# Side-chain preferences of an antibody Fv against Rpo5

A tryptophan projects from a helix of Rpo5, a DNA-directed RNA polymerase subunit from archaea of the TACK group, and in the starting complex it lies among side chains from both halves of an antibody Fv. All structures and outcomes described here come from a structural model and remain plausible but untested predictions.

The target sequence is: MKKKIDILEHELVPKHEVLDPKEAAEVLKNLGLHPWQLPWISIDDPVVKAIGAKPGDIVRIYRKSPTAGTSIAYRYVVVDVTKKTEA

The starting Fv is: VH: EVQLVQSGAEVKKPGASVKVSCKASGYTSLSAFIHWVRQAPGQGLEWIGGIYAYNGKAYYRRKFQGRVTMTADTSTSTVYMELSSLRSEDTAVYYCARPRFTRDFSPAPLDYWGQGTLVTVSS VL: DVQVTQSPSSLSASVGDRVTITCRSSQSLLNDDLDNAASWYLHKPGKAPQLLIYDASTRASGVPDRFSGSGSGTDFTLTISSLQPEDFATYYCLQPTGGGLTFGQGTKVEIK

The two are predicted to dock like this:
């Protein structure tokens, strides 16, 4: 089995994980948000593809901060056709 | 260029329903979240709700829950907002709007607006 | 419930004046990505609203540089550095809130 360069292990790419439905619901409830109110990430994003996220999933991102250490961000996976130049 | 073209003005009686359409024209897709916003005479802008066209999921401000239904027809690039049990205070200009698709950290900026649809509710 | 309050509700100003409008939400969203999610709109009668500022401080394409935005969290400010005749309009801020998006009540800017 040939290993390709794993974008998930690239030092410039923060850790991403797909939340299961129960955890996603808990996160949204605690934030008081609907899924669409989160910033979006495209189904075509290389990291989204690599972690197997699907439209409607919520992705947790662990970001490094020079001052705060690690911070947490959430993204809603969407189907976005703005990057397609041909239909 | 993205354009949102809405259906024409409507006059309705109290208790009736109105269904306003919003069609993406030009070379566009309705995979974005489409918002509906209204402005009654002498009032500010009011968010009603929105719909994610690709899966048909709609979200409504609590005030409108039970009276509003939003639907999408992706084959015609059109979304609809239907408001029932109309009252005089529902007289307003209704807008559809959508954010830019470029992935920003905020889904909130409403870059593209329809021209507005005047709905008048009177006896 | 959740309120987004603009101040002032209206003002009269002369061409060339500096105008400052504030926008405050009664709710903090526990999501750092939304700390800068405020946007500002210009609305004239008979026209659709026009996006001026998004992500708190970024001007939309084609918006003159006399418009600037600042703030974070629940408190945001729109500044017009030198008011022009075409800036007579009602200005709205928009913040994400629990249950949806919430516009401020609007600030009507009248030219003296």
């Amino acid at each position: 089995m040939k290993k390709k360069i794993d974008i998930l292990e690239h030092e410039l790419v923060p850790k991403h994980e797909v939340l299961d439905p129960k955890e996603a619901a808990e996160v949204l409830k605690n934030l008081g948000l609907h899924p669409w109110q989160l910033p979006w990430i495209s189904i075509d994003d290389p990291v989204v593809k690599a972690i197997g996220a699907k439209p409607g999933d919520i992705v947790r991102i662990y970001r490094k901060s020079p001052t705060a250490g690690t911070s947490i961000a959430y993204r809603y996976v969407v189907v976005d056709v703005t990057k397609k130049t041909e239909a | 260029e993205v354009q949102l073209v809405q259906s024409g003005a409507e006059v309705k009686k109290p208790g009736a329903s109105v269904k306003v359409s919003c069609k993406a024209s030009g070379y566009t897709s309705l995979s974005a979240f489409i918002h509906w916003v209204r402005q009654a005479p002498g009032q500010g802008l009011e968010w009603i709700g929105g719909i994610y066209a690709y899966n048909g999921k709609a979200y409504y401000r609590r005030k409108f829950q039970g009276r509003v239904t939003m639907t999408a027809d992706t084959s015609t690039s059109t979304v609809y907002m239907e408001l029932s049990s109309l009252r005089s205070e529902d007289t307003a200009v209704y807008y559809c709007a959508r954010p830019r698709f470029t992935r920003d950290f905020s889904p909130a900026p409403l870059d593209y607006w329809g021209q507005g649809t005047l709905v008048t509710v009177s006896s | 419930d959740v309120q987004v309050t603009q101040s002032p509700s209206s003002l009269s100003a002369s061409v060339g004046d500096r105008v400052t409008i504030t926008c405050r939400s009664s709710q903090s969203l526990l999501n750092d990505d939304l700390d800068n999610a405020a946007s500002w709109y210009l609305h004239k009668p008979g026209k659709a609203p026009q996006l001026l500022i998004y992500d708190a401080s970024t001007r939309a394409s084609g918006v003159p540089d006399r418009f600037s935005g600042s703030g974070s969290g629940t408190d945001f400010t729109l500044t017009i550095s030198s008011l022009q005749p075409e800036d007579f309009a009602t200005y709205y801020c928009l913040q994400p809130t629990g249950g949806g998006l919430t516009f401020g009540q609007g600030t009507k800017v009248e030219i003296k």

Binder residues carry H: or L: for the heavy or light chain, target residues have no prefix, and numbering is sequential along each chain. The tryptophan is thus W36. Each candidate is made from and compared with the reference, the best design so far, and its replacements carry forward only if it becomes the new reference.

## 1. H:S29V/H:D104I

Two polar residues become aliphatic: H:S29 in CDR-H1, which grazes V81, and H:D104 in CDR-H3, which grazes P39 and W40. Following these replacements, the complex shows essentially unchanged predicted binding. Neither new side chain settles against the target, so the added hydrophobic surface probably goes unused, although H:S31 and H:F101 now meet V81.

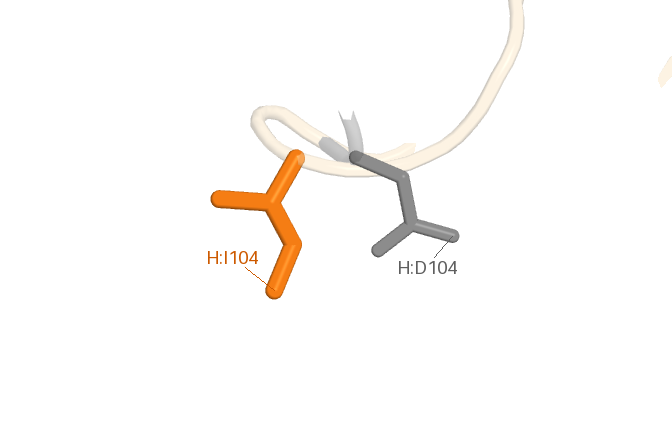
H:D104I, with the old side chain gray and the new one orange; target residues, blue in close-ups, are here too distant to be drawn. These views use one predicted model apiece and draw its polar contacts as dashes; only those that persist from model to model count as bonds in the text.

## 2. H:Y54W/L:L29I

H:Y54 in CDR-H2 rests on P55, and L:L29 in CDR-L1 on L33. According to the prediction, this variant binds much as the reference does. The larger indole covers G56 as well as P55, while the isoleucine only brushes L33, so a small gain and a small loss may cancel.

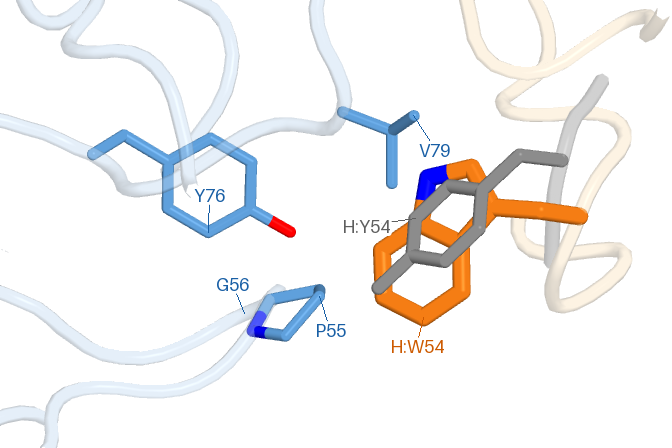
H:Y54W beside P55, G56, Y76 and V79.

## 3. H:D104N

The aspartate at the edge of P39 and W40 becomes its neutral amide. With this replacement, the binder is predicted to hold the target more tightly, and it becomes the reference. The asparagine has no stable partner; elsewhere H:Y27 gains V81 and L:L29 leaves L33. These contacts do not explain the gain, and neither does charge removal alone, since the candidate carrying isoleucine here is neutral.

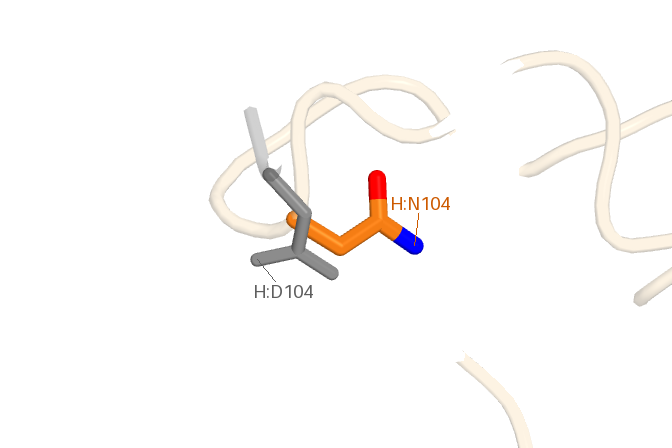
H:D104N, with no target residue near enough to draw.

## 4. H:S29R/L:P96S

Neither H:S29 nor L:P96, in CDR-L3, has a lasting target contact in the reference. Following the replacements, the complex shows improved predicted binding, and both are kept. H:R29 reaches loosely toward E86 and A87 in the target's tail, and L:S96 hydrogen-bonds to Q37. The L:G99 backbone also bonds to H34, although some contacts lapse, including the salt bridge from L:D33 to R63. The new hydrogen bonds plausibly help, but the replacements are not tested separately.

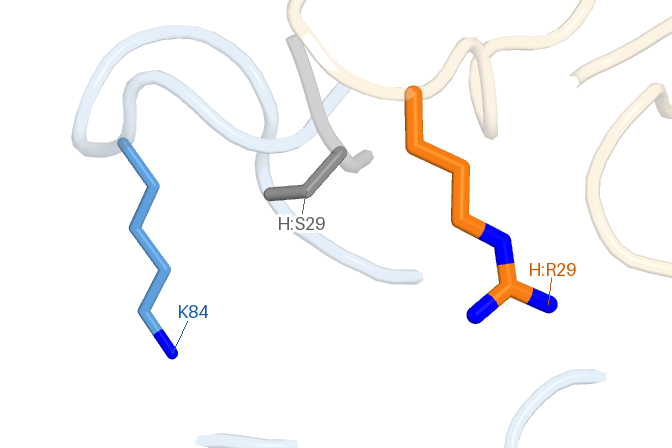
H:S29R near K84.

## 5. H:R103W

H:R103 in CDR-H3 skims P39, W40, D45 and R75. According to the prediction, the tryptophan variant binds about as well as the reference. Its ring lies against W40, I41, S42, V78 and D80, but this packing may only repay the loss of a positive charge near D45.

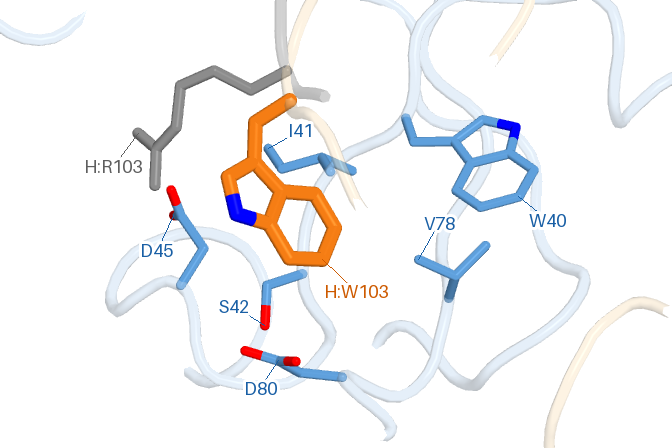
H:R103W among W40, I41, S42, D45, V78 and D80.

## 6. H:R103W/L:G100H

The same tryptophan is paired with histidine at L:G100, a CDR-L3 glycine whose backbone bonds to Q37. With this pair, the binder is predicted to hold the target far more loosely. No reliable binding arrangement emerges. Because H:R103W alone is neutral, suspicion falls on L:G100H, where the loop probably needs the small size or backbone freedom of glycine.

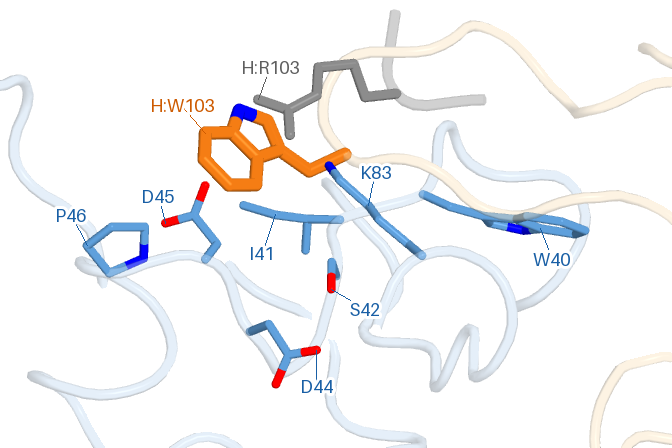
H:R103W with W40, I41, S42, D44, D45, P46 and K83.

## 7. H:R98Y/L:G98N

H:R98 in CDR-H3 lies against V81, and L:G98 in CDR-L3 just reaches G32. Following their replacement, the complex shows severely impaired predicted binding. The tyrosine retains V81 and the asparagine forms a main-chain bond with G32, but the binder shifts, and H:S106 and L:S96 lose their hydrogen bonds to Q37. That loss seems to outweigh new contacts with V79 and I41, and either replacement could cause it.

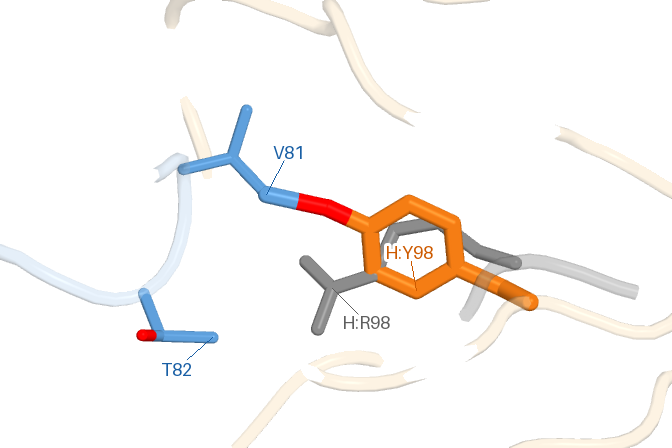
H:R98Y beside V81 and T82.

## 8. L:T97H/L:G99S

Both CDR-L3 residues hydrogen-bond through their backbones, L:T97 to Q37 and L:G99 to G32 and H34. According to the prediction, this variant binds far worse than the reference. The histidine preserves the bond to Q37, whereas the serine loses the glycine's bonds and merely grazes H34. A disturbed turn is the likely cause, to which either replacement may contribute.

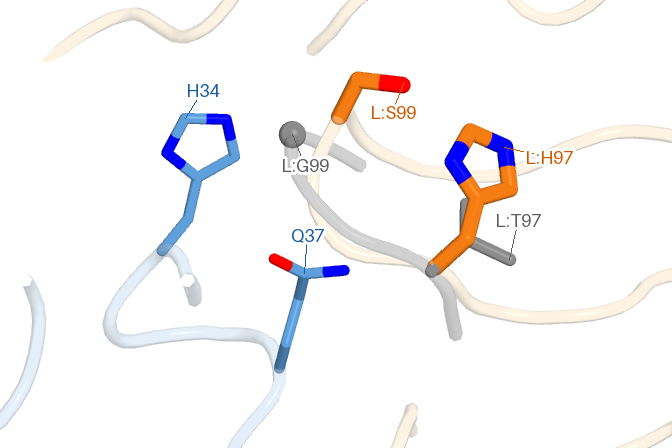
L:T97H/L:G99S beside H34 and Q37.

## 9. H:R29L

Leucine replaces the arginine that brushes E86 and A87. With this replacement, the binder is expected to hold the target much like the reference. The leucine finds no steady partner, while H:S31 gains V79 and H:A32 loses V81. The charge at H:29 therefore appears dispensable in this reference.

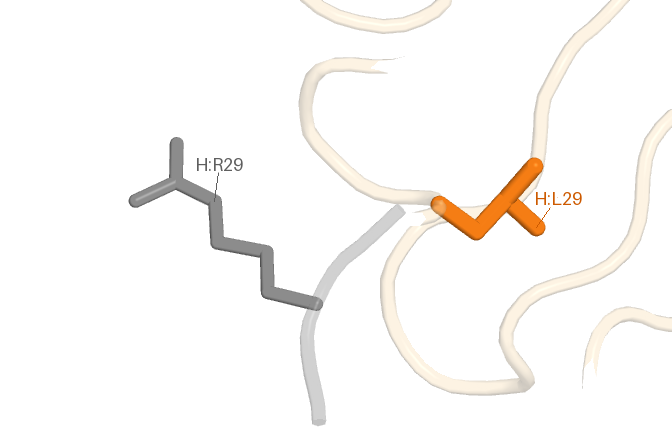
H:R29L, with the old binder laid onto the new pose and no target residue within drawing range.

## 10. H:H35T/H:Y59Q

H:H35 in CDR-H1 touches W36, and H:Y59 in CDR-H2 spans H34, P35 and W36. Following these replacements, the complex shows greatly impaired predicted binding. The threonine falls short of the target, and the glutamine keeps H34 and W36 but loses P35. Its new hydrogen bond to W36 apparently cannot make up for removing rings from around the indole.

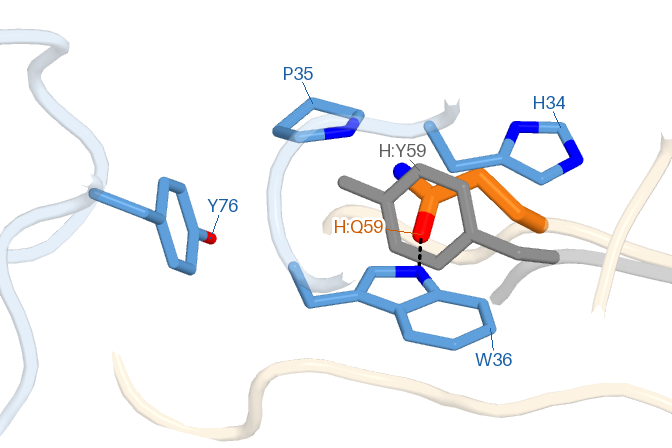
H:Y59Q with H34, P35, W36 and Y76.

## 11. H:F33Y/L:L34G

H:F33 in CDR-H1 presses against W36, and L:L34 in CDR-L1 against L33. According to the prediction, this variant binds far worse than the reference. The binder cannot be placed with confidence, so contacts offer no explanation. The added hydroxyl might crowd the W36 pocket, or the glycine might loosen CDR-L1.

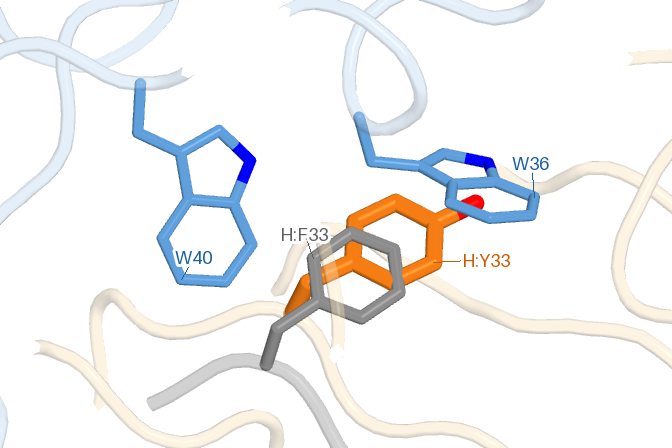
H:F33Y with W36 and W40.

## 12. H:R100V

H:R100 in CDR-H3 makes only glancing contact with W40. With valine here, the binder is predicted to hold the target about as tightly as the reference. The valine makes no persistent contact, suggesting that neither side chain contributes much to the interface.

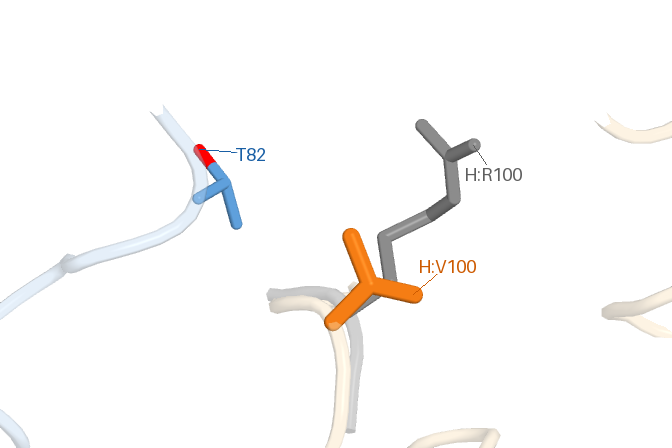
H:R100V near T82.

## 13. H:Y59F/L:L101V

H:Y59 covers H34, P35 and W36, and L:L101 in CDR-L3 also adjoins W36. Following these conservative replacements, the complex shows sharply impaired predicted binding. Both new residues still touch W36, but the phenylalanine no longer meets P35. So small a change hardly accounts for the penalty, though the pocket may depend on an exact fit.

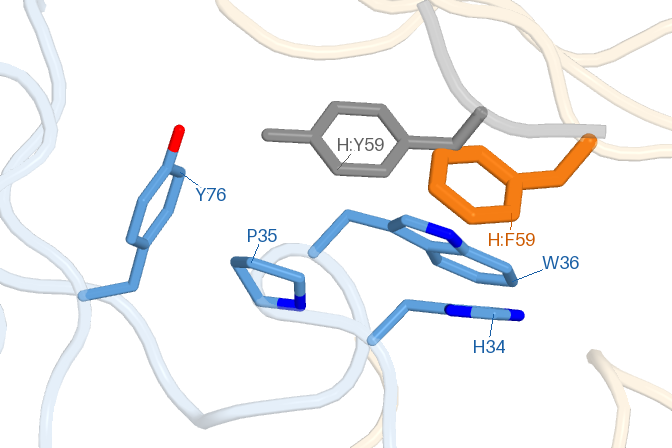
H:Y59F with H34, P35, W36 and Y76.

## 14. H:P99N/L:D33F

H:P99 in CDR-H3 sits against W40, while L:D33 in CDR-L1 only grazes I72. According to the prediction, this variant binds better than the reference, which it now replaces. The asparagine retains W40, and the phenylalanine nestles among L31, I72 and Y74, a hydrophobic patch that should suit a ring better than a carboxylate. In the tail, H:V2 and H:L30 gain A87 and H:R29 closes on E86. Either region could supply the gain, and neither replacement is isolated.

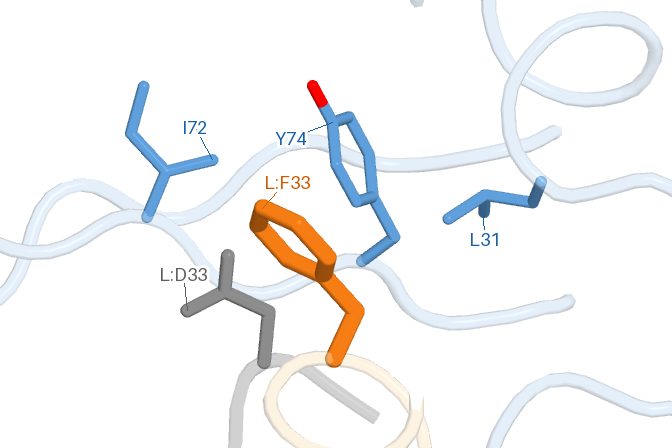
L:D33F with L31, I72 and Y74.

## 15. H:S31A/H:R98L

H:S31 in CDR-H1 now hydrogen-bonds to E86 and, backbone to backbone, to A87; H:R98 still adjoins V81. With both replaced, the binder is predicted to hold the target more loosely. The alanine meets V79 instead, the leucine has no stable contact, and H:V2 and H:Y27 lose contacts with the tail. Release of that tail is the probable cost.

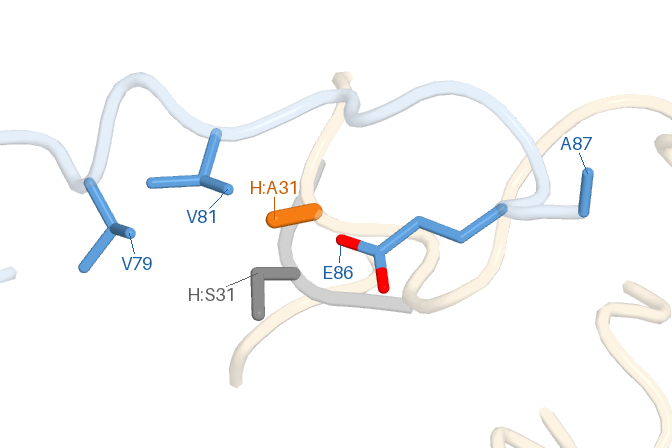
H:S31A with V79, V81, E86 and A87.

## 16. H:R98W

The arginine beside V81 is here replaced alone. Following H:R98W, the complex shows impaired predicted binding. Tryptophan keeps V81, yet H:V2 loses A87 and H:Y27 loses E86 and A87. Touching V81 thus seems insufficient, and the charge or shape of arginine may help position the tail's acidic end.

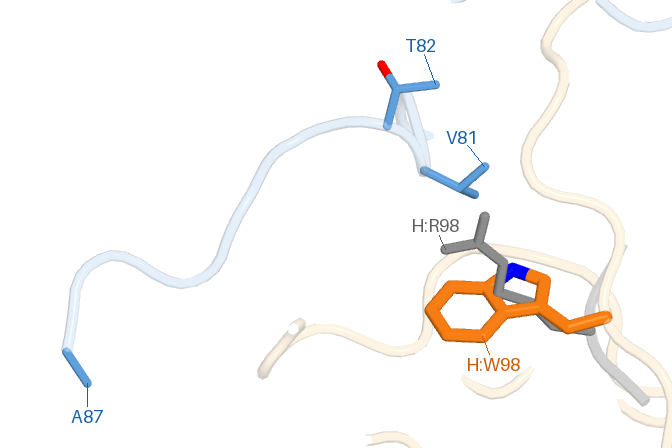
H:R98W with V81, T82 and A87.

## 17. H:F101Y/L:T97H

H:F101 in CDR-H3 lies across W40, I41, S42, V78 and D80, and the L:T97 backbone bonds to Q37. According to the prediction, this variant binds worse than the reference. Those contacts survive, and the tyrosine adds a hydrogen bond to the S42 backbone, but some tail packing and the bond from L:G99 to G32 disappear. The latter is also lost in candidate 8, which hints that L:T97H disturbs its loop.

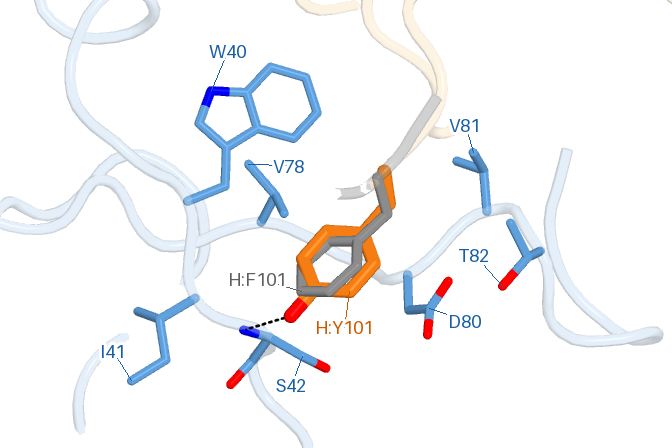
H:F101Y among target residues including W40, I41, S42, V78 and D80.

## 18. H:R29F/H:L30T

In CDR-H1, H:R29 lies along E86 and shares a backbone bond with A87, which H:L30 also touches. With both replaced, the binder is expected to hold the target more loosely. Neither new residue engages the target, and H:V2 and H:Y27 lose tail contacts, although H:F33 gains Y76. Tail release is again the likely cause; the neutral H:R29L belongs to an earlier reference, in which the arginine only brushes the tail.

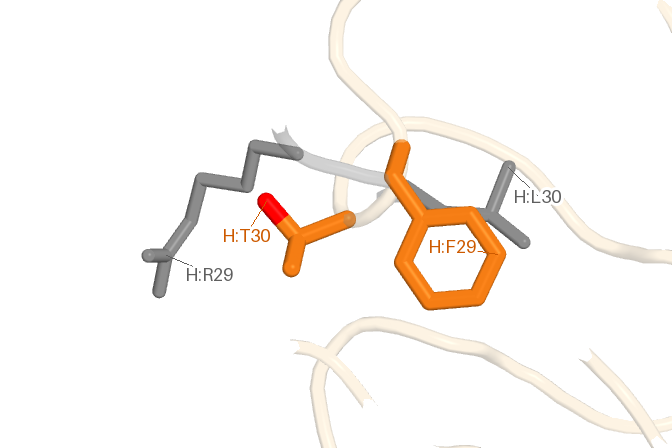
H:R29F/H:L30T, with the old binder laid onto the new pose and no target residue close enough to show.

## The resulting design and what the target favors

The best design is candidate 14, which carries H:S29R/H:P99N/H:D104N/L:D33F/L:P96S. It is predicted to bind far better than the starting Fv, with moderate confidence in the modelled interface.

Its sequence is: VH: EVQLVQSGAEVKKPGASVKVSCKASGYTRLSAFIHWVRQAPGQGLEWIGGIYAYNGKAYYRRKFQGRVTMTADTSTSTVYMELSSLRSEDTAVYYCARNRFTRNFSPAPLDYWGQGTLVTVSS VL: DVQVTQSPSSLSASVGDRVTITCRSSQSLLNDFLDNAASWYLHKPGKAPQLLIYDASTRASGVPDRFSGSGSGTDFTLTISSLQPEDFATYYCLQSTGGGLTFGQGTKVEIK

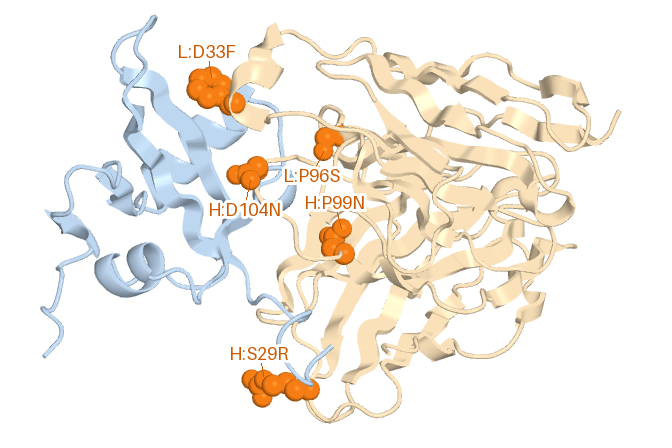
The whole final complex, with the target pale blue, the binder pale orange and side chains that differ from the start as orange spheres.

The predictions favor a close, largely aromatic enclosure of W36 by H:F33, H:H35, H:W47, H:Y59 and L:L101. Beside it, they favor a glycine-rich CDR-L3 whose backbone, at L:T97, L:G99 and L:G100, hydrogen-bonds to G32, H34 and Q37. Every candidate that alters this pocket or the glycines from L:G98 to L:G100 fares far worse, although each carries two replacements.

Around this core, the favored design places phenylalanine at L:33 against L31, I72 and Y74, and at H:101 across W40 and V78, with small neutral polar residues at H:99, H:104 and L:96. It holds the target's tail through H:V2 and the stretch from H:Y27 to H:A32, apparently helped by arginine at H:98.

The predictions argue against trimming the W36 pocket, adding side chains to the CDR-L3 glycines, or placing aromatic or aliphatic residues at H:98. Extra hydrophobic surface at H:54, H:100 or H:103 brings no evident benefit, and a new hydrogen bond is not favored when established contacts are lost along with it.